User: The target is a conjugal transfer protein from the Pseudomonas syringae group, possibly a single domain of it. What site does this 92-residue minibinder cover?

Target: MASATLMQLYTEYNDRLKAQGIKLITFSCPNCNESVETRPAPKGDTWDTLSDCPHCNSMFMKITKGKKAFGLIPDGQSKASARSLTR

Starting binder: SLKETARELADLLEEVLDRYRNKGKGMSFEDMIRIMRLINKLEYIILDEKYLKKIERYGHELMRAFRKKKPKSIIIRIIEELLRFVKEIIND

Predicted starting complex, target first:
Amino acid sequence: MASATLMQLYTEYNDRLKAQGIKLITFSCPNCNESVETRPAPKGDTWDTLSDCPHCNSMFMKITKGKKAFGLIPDGQSKASARSLTR
Amino acid sequence: SLKETARELADLLEEVLDRYRNKGKGMSFEDMIRIMRLINKLEYIILDEKYLKKIERYGHELMRAFRKKKPKSIIIRIIEELLRFVKEIIND
Repeated sequence: MASATLMQLYTEYNDRLKAQGIKLITFSCPNCNESVETRPAPKGDTWDTLSDCPHCNSMFMKITKGKKAFGLIPDGQSKASARSLTR
Repeated sequence: SLKETARELADLLEEVLDRYRNKGKGMSFEDMIRIMRLINKLEYIILDEKYLKKIERYGHELMRAFRKKKPKSIIIRIIEELLRFVKEIIND
């Protein structure tokens, strides 16, 4: 039996959400710029979490507020430390 | 598989708890990345809606507590609760 890839898991998960009538929103991966679908946040909430890109496997901070989402590379643009945060 | 991924997460959470309790070191951002990769994978795999909502809530609560730099006692409690839940998945 072949192992499922991240893209396969992502696709199957999103297909199940769409079958339930959930309208996904899109944003661009901050590393590779490919389109990523995600579920909206509950009304009145902001959800921030670390997420995987199914295209390039990078980790990024995903911020979802209502029907808007975007990704940020978590390595601080305003921080002095140059430590690697991805691997 | 679901149980293999849950077991990997349980092992990682126990490692992190041990570091908090025995070495006085908090959870690093690298630890948070490792935990969230496994939580995200579980979110894709879990079919039971109650389990899915719980793992999503724990991921959100842990990330929020880490980002807001909550006291270690609060972060430890969340990790302990998450570990109990992950063990429930393993034993189901």

Expert: The target's site combines a helix bearing Leu6, Leu9, Tyr10, Tyr13 and Arg16 with strands bearing Trp47, Leu50, Asp52, Met59 and Met61, plus Arg39 in a loop. The binder meets it mainly with its second and third helices. All structures and outcomes here are model predictions, not experimental findings.

User: What do the binder mutations Phe29Gln, Arg37Leu and Leu47Lys do?

Expert: In helix 2, Phe29 rests against the target's Leu50 and Pro74, while Arg37 forms a salt bridge with its Asp52 and touches its Met59. Loop residue Leu47 meets target Arg16. The modelled interface deteriorates, and the starting design stays. This mutant cannot be placed reliably, so lost packing and charge pairing are only possible explanations.

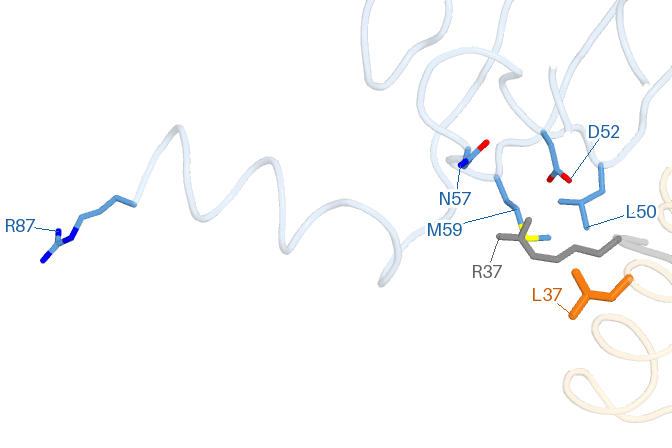
Arg37Leu is shown near target Asp52, Asn57 and Met59, with the old side chain gray, the new one orange and target residues blue. Dashes in these pictures mark polar contacts in a single prediction; the text goes by what most predictions agree on, which may be fewer bonds.

User: What about Ile45Gln, His60Leu and Phe66Tyr?

Expert: Ile45 in helix 2 grazes target Leu9. In helix 3, His60 lies against target Trp47, and Phe66 has no stable partner. The predicted gain is large, making this the best design so far. Gln45 still grazes Leu9, Leu60 brushes target Asp48 and Thr49, and Tyr66 makes no lasting contact. These contacts do not explain the gain.

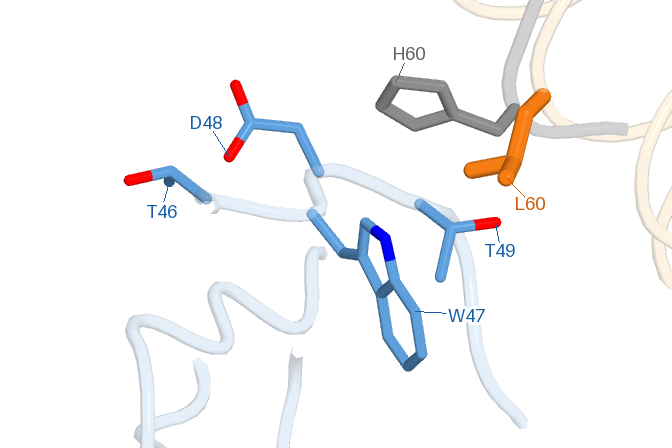
His60Leu is shown with target Trp47, Asp48 and Thr49.

User: And Ile33Asn with Leu47Trp?

Expert: Ile33 in helix 2 sits against target Met59, and Leu47 against target Arg16. The predicted effect is negative, so neither mutation is kept. The new tryptophan still meets Arg16, but Asn33 only skims target Leu50 and Met59. A short polar side chain probably covers this greasy patch poorly, and new polar contacts elsewhere apparently do not compensate.

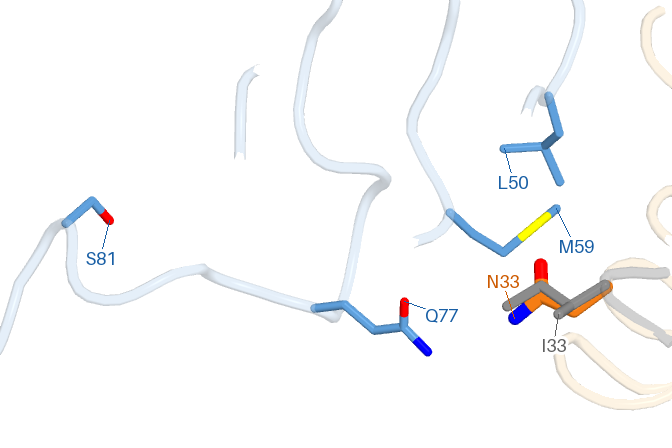
Ile33Asn is shown with target Leu50 and Met59.

User: How do Glu43Leu, Ile46Gly and Glu56Gln fare?

Expert: Glu43 in helix 2 lightly touches target Tyr13, loop residue Ile46 brushes target Arg16, and Glu56 in helix 3 forms a salt bridge with target Arg39. A large predicted loss rules this mutant out. Leu43 lies against Tyr13, but Gln56 finds no partner, and binder Leu47 leaves Arg16. Losing the salt bridge without a replacement may hurt, and glycine may loosen the loop.

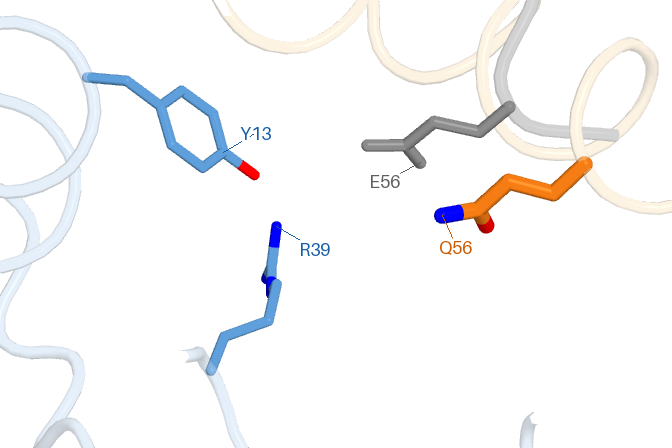
Glu56Gln is shown with target Tyr13 and Arg39.

User: What happens with Lys41Leu and Tyr44Trp?

Expert: Both sit in helix 2. Lys41 leans on target Leu9, while Tyr44 nestles among the target's Leu6, Leu9, Tyr10 and Tyr13 and makes a backbone hydrogen bond to its Arg16. By the model, this mutant is less likely to bind, and it is dropped. Trp44 keeps those partners, but Leu41 makes only glancing contact, and binder Asn40 loses its hydrogen bond to target Leu50. The bigger ring may nudge the helix off the strands.

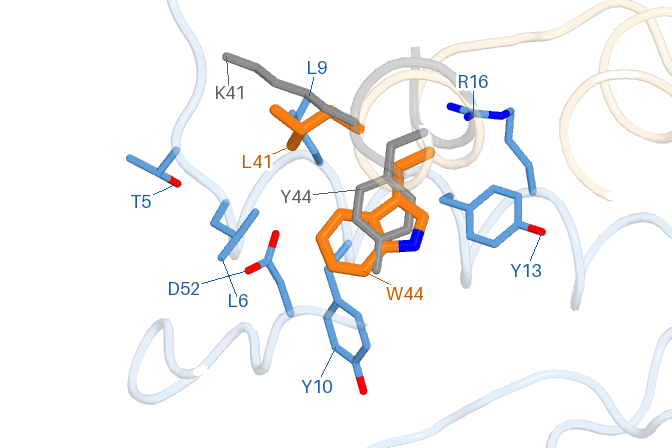
Tyr44Trp and Lys41Leu are shown with target Leu6, Leu9, Tyr10 and Tyr13.

User: What does Asn40Trp do alone?

Expert: Asn40, in helix 2, hydrogen-bonds to the backbone of target Leu50. The modelled interface deteriorates sharply, so asparagine stays. No dependable placement emerges for the mutant. Tryptophan is probably too bulky for a spot where a small amide reaches the target's main chain.

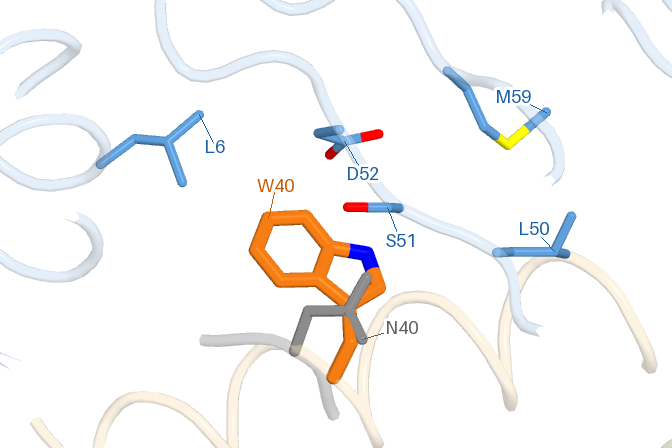
Asn40Trp is shown with target Leu50, Ser51 and Asp52.

User: And Glu30Asp with Met32Leu?

Expert: In helix 2, Glu30 has no regular partner and Met32 skims target Leu50. The prediction is essentially unchanged, and neither is adopted. Asp30 remains free, while Leu32 settles more fully against Leu50. Both swaps preserve the side chain's character, which may be why they matter little.

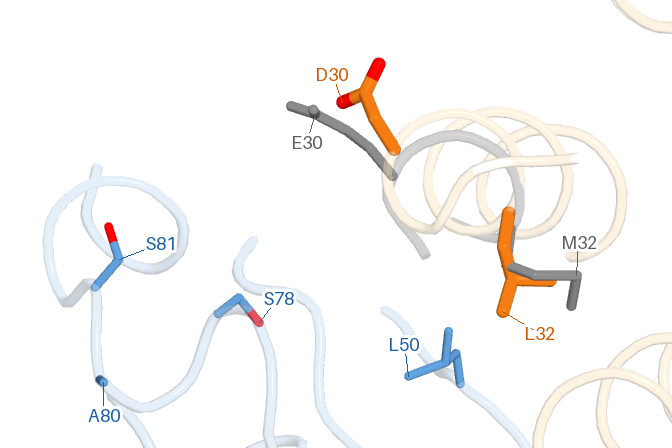
Met32Leu and Glu30Asp are shown with target Leu50 and Ser81.

User: What about Ile33Lys and Leu47His?

Expert: Ile33 contacts target Met59, and Leu47 contacts target Arg16. The modelled interface improves, and both mutations carry forward. Lys33 keeps the Met59 contact, plausibly because its long carbon chain offers what asparagine could not. His47 lies against Arg16 and adds a hydrogen bond to it, while binder Arg37 fits more closely against target Asp52. Either mutation could be responsible.

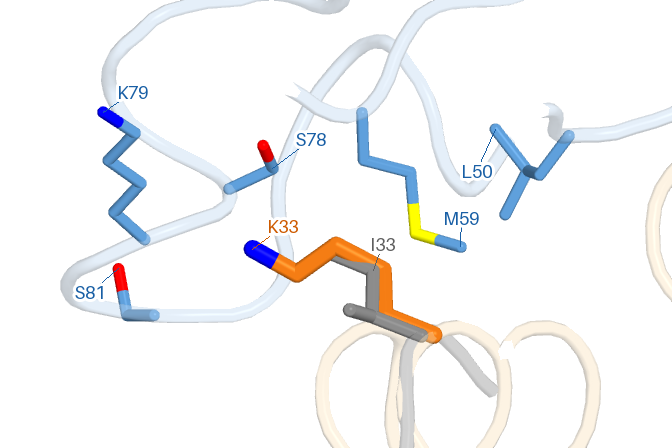
Ile33Lys is shown with target Leu50, Met59 and Ser81.

User: What does Glu56Ile do alone?

Expert: Glu56 holds the salt bridge with target Arg39. The predicted effect is positive, giving a new best design so far. Ile56 presses against the target's Arg39 and Trp47. Binder Glu43 also gains packing and a hydrogen bond with target Tyr13, and binder Arg64 pairs with target Asp45. Nonpolar contact seems worth more here than the charge pair, and glutamine supplied neither.

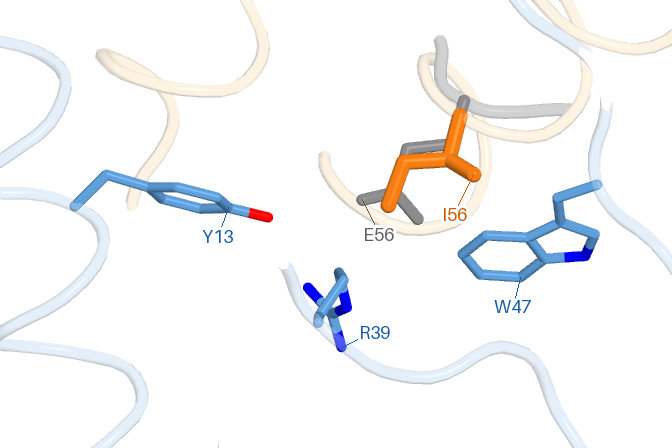
Glu56Ile is shown with target Tyr13, Arg39 and Trp47.

User: How do Ser28Gln and Lys72Tyr fare?

Expert: Loop residue Ser28 has no stable target contact, and Lys72 in helix 4 just reaches target Arg87. The predicted effect is neutral, so both are left behind. Neither new side chain engages the target, suggesting that these positions are peripheral.

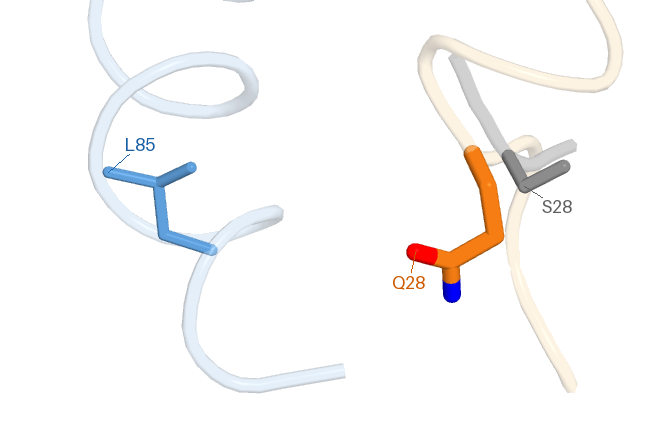
Ser28Gln is shown with target Leu85.

User: What happens with Gln45Met, His47Leu and Lys54Arg?

Expert: Gln45 grazes target Leu9, His47 touches and hydrogen-bonds to target Arg16, and Lys54 in helix 3 has no target partner. By the model, the mutant is about as likely to bind, and it is not kept. Met45 fits against Leu9, Leu47 touches Arg16 without the hydrogen bond, and Arg54 stays free. Binder Arg64 loses its links to target Asp45 and Thr46. Added packing may offset the lost polar contacts.

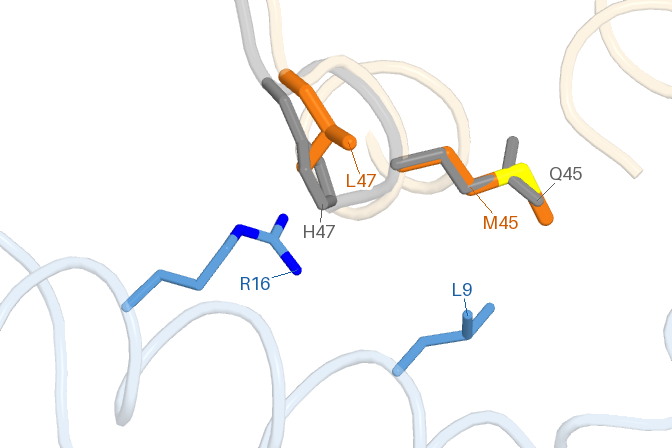
Gln45Met and His47Leu are shown with target Leu9 and Arg16.

User: And Glu4Asp with Leu60Ile?

Expert: Glu4 in helix 1 does not engage the target, while Leu60 by now rests on target Trp47. The modelled interface holds level, and the best design so far stands. Asp4 is also free, and Ile60 keeps the Trp47 contact, so either aliphatic shape seems to suit that ring.

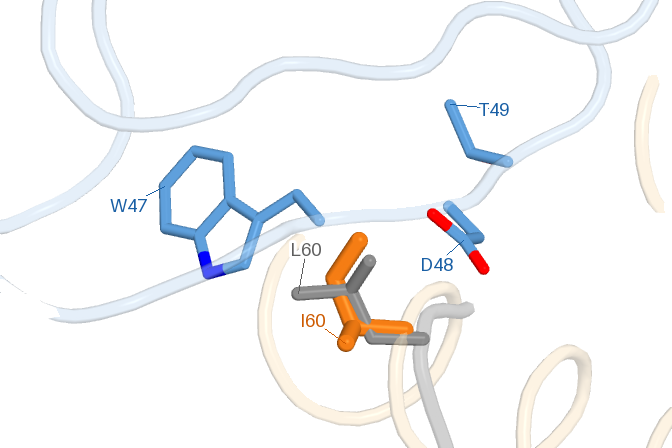
Leu60Ile is shown with target Trp47, Asp48 and Thr49.

User: What about Lys33Trp, Ile56Ser and Lys72Trp?

Expert: Lys33 meets target Met59, Ile56 covers target Arg39 and Trp47, and Lys72 brushes target Arg87. The predicted effect is strongly negative, and the mutant is discarded. Trp33 reaches target Met59 and Leu85, but Ser56 and Trp72 have no lasting contacts. The binder shifts, separating its Phe29 from target Leu50 and its Glu43 from target Tyr13. Serine is probably too small and polar to replace isoleucine, though the tryptophans may contribute.

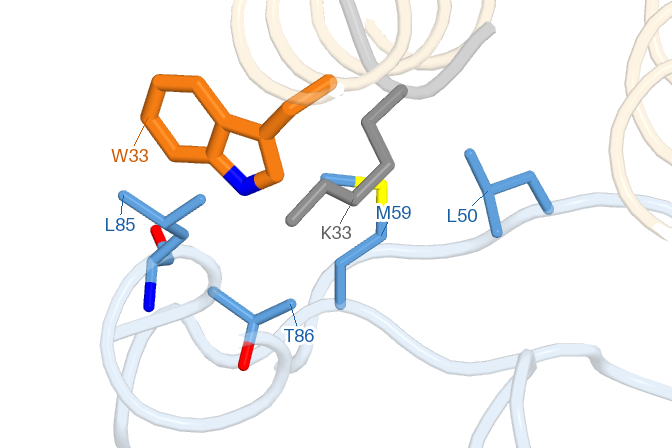
Lys33Trp is shown with target Leu50, Met59 and Leu85.

User: What does Lys41Glu do alone?

Expert: Lys41 lies along target Leu9. There is no clear predicted gain or loss, and lysine stays. Glu41 only skims Leu9, and binder Arg64 loses its salt bridge with target Asp45. This suggests that neither that bridge nor the charge at binder position 41 is essential.

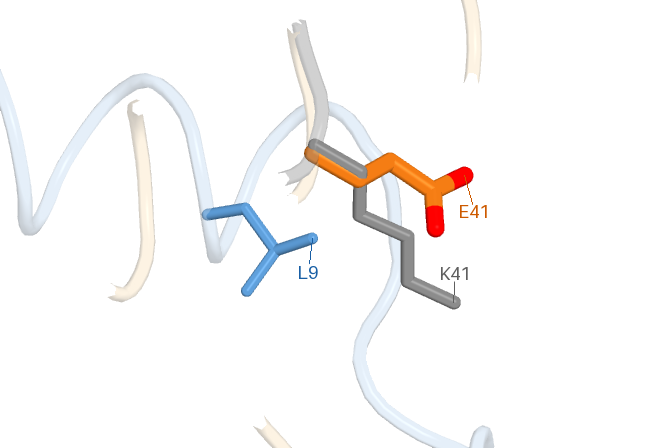
Lys41Glu is shown with target Leu9.

User: How do Ser1Met, Tyr44Leu and Ile56Ser fare?

Expert: Ser1 is free at the binder's tip, Tyr44 sits among target Leu6, Leu9, Tyr10 and Tyr13, and Ile56 meets target Arg39 and Trp47. The model makes this mutant far less likely to bind, so it is dropped. Met1 stays free, Leu44 misses Leu6, and Ser56 loses both partners. The binder again shifts, and its Glu43 leaves Tyr13. Both serine mutants share this pattern, which casts suspicion on Ile56Ser without isolating it.

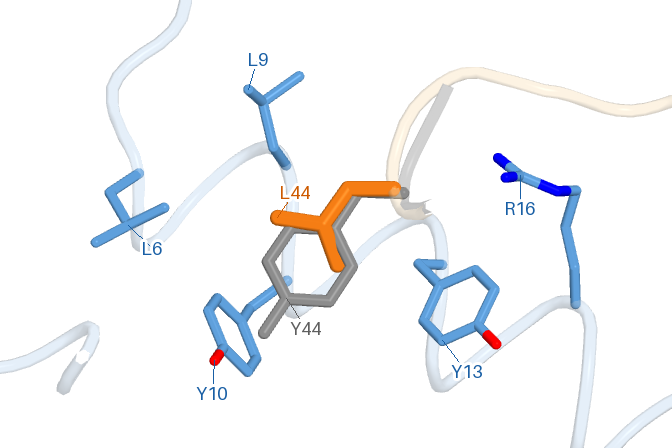
Tyr44Leu is shown with target Leu6, Leu9, Tyr10 and Tyr13.

User: What happens with Glu43Leu, His47Asn and Lys69Gly?

Expert: Glu43 touches and hydrogen-bonds to target Tyr13, His47 does likewise with target Arg16, and loop residue Lys69 has no partner. The predicted loss is large, and none is kept. Asn47 preserves both interactions and Gly69 stays free, while Leu43 touches Tyr13 without the hydrogen bond. That bond may matter, but both mutants containing Glu43Leu also put glycine in a loop, so added flexibility is another candidate.

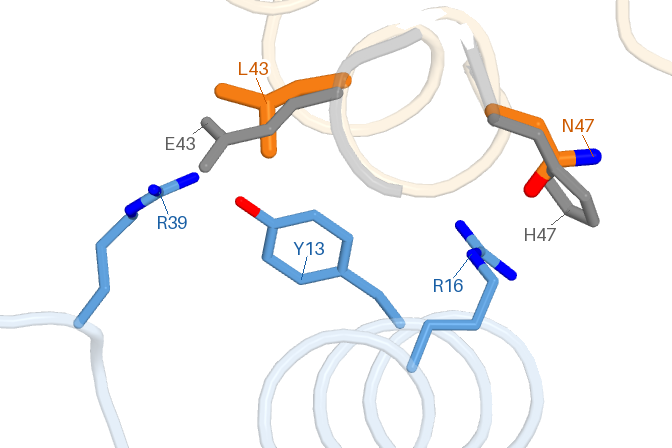
Glu43Leu and His47Asn are shown with target Tyr13, Arg16 and Arg39.

User: And Gln45Met with His47Leu, leaving Lys54 as it is?

Expert: Gln45 lightly contacts target Leu9, and His47 hydrogen-bonds to target Arg16. The modelled interface is much the same, so the pair is not adopted. Met45 again rests on Leu9, and Leu47 on Arg16. Either the hydrogen bond contributes little or methionine's packing makes up for it.

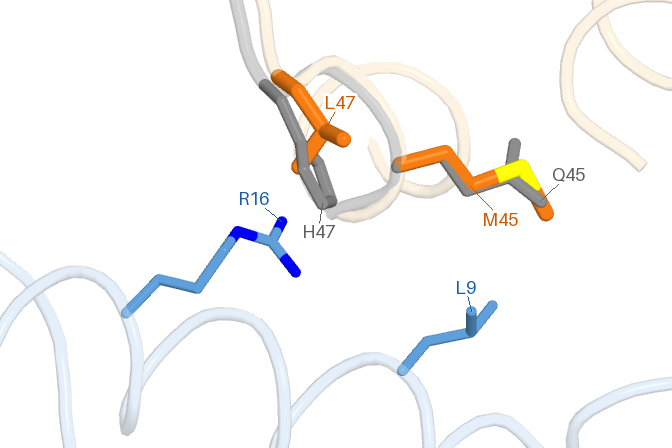
His47Leu and Gln45Met are shown with target Leu9 and Arg16.

User: What about Met27Lys, Arg37Tyr and Tyr44Ile?

Expert: Loop residue Met27 brushes target Leu85. Arg37 pairs with the target's Asp52, touches its Met59 and hydrogen-bonds to its Asn57 backbone, while Tyr44 sits against the target helix. The modelled interface deteriorates greatly, and the mutant is set aside. Lys27 loses contact, Tyr37 only grazes Asp52 and Met59, and Ile44 misses target Leu6. Binder Met63 also leaves target Met61. Probably tyrosine cannot replace arginine's polar network, and isoleucine lacks an aromatic ring's reach.

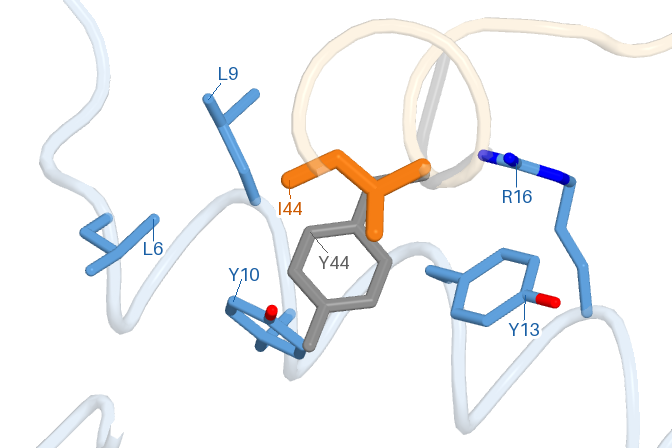
Tyr44Ile is shown with target Leu6, Leu9, Tyr10 and Tyr13.

User: Which design is best overall?

Expert: It carries Ile33Lys, Ile45Gln, Leu47His, Glu56Ile, His60Leu and Phe66Tyr, with a confidently modelled interface and a large predicted gain over the start.

Final binder: SLKETARELADLLEEVLDRYRNKGKGMSFEDMKRIMRLINKLEYQIHDEKYLKKIIRYGLELMRAYRKKKPKSIIIRIIEELLRFVKEIIND

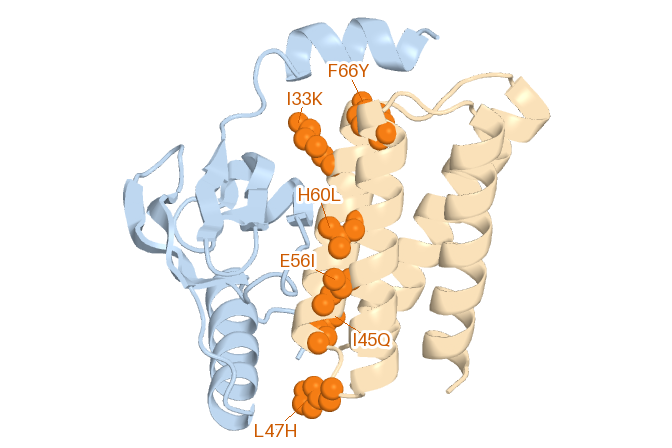
The final complex is shown with the target pale blue, the binder pale orange and side chains that differ from the start as orange spheres.

User: What does this target want from a binder?

Expert: Along binder helix 2, the predictions favor arginine at 37 for target Asp52, a small amide at 40 for the target's Leu50 backbone, glutamate at 43 for target Tyr13, and tyrosine at 44 against the target helix. Binder Phe29, Met36 and a side chain with a substantial nonpolar stretch at 33 cover the target's Leu50 and Met59 patch.

Along helix 3, they favor aliphatic residues at 56 and 60 against target Trp47, with binder Met63 beside target Met61. Among these preferences, only those at 40 and 56 rest on single mutations. Binder positions 41, 45 and 47 appear more tolerant.

The predictions argue against bulk at 40 and, less directly, against short polar residues at 33 or 56, replacing Arg37 or Tyr44, and putting glycine at loop positions 46 or 69.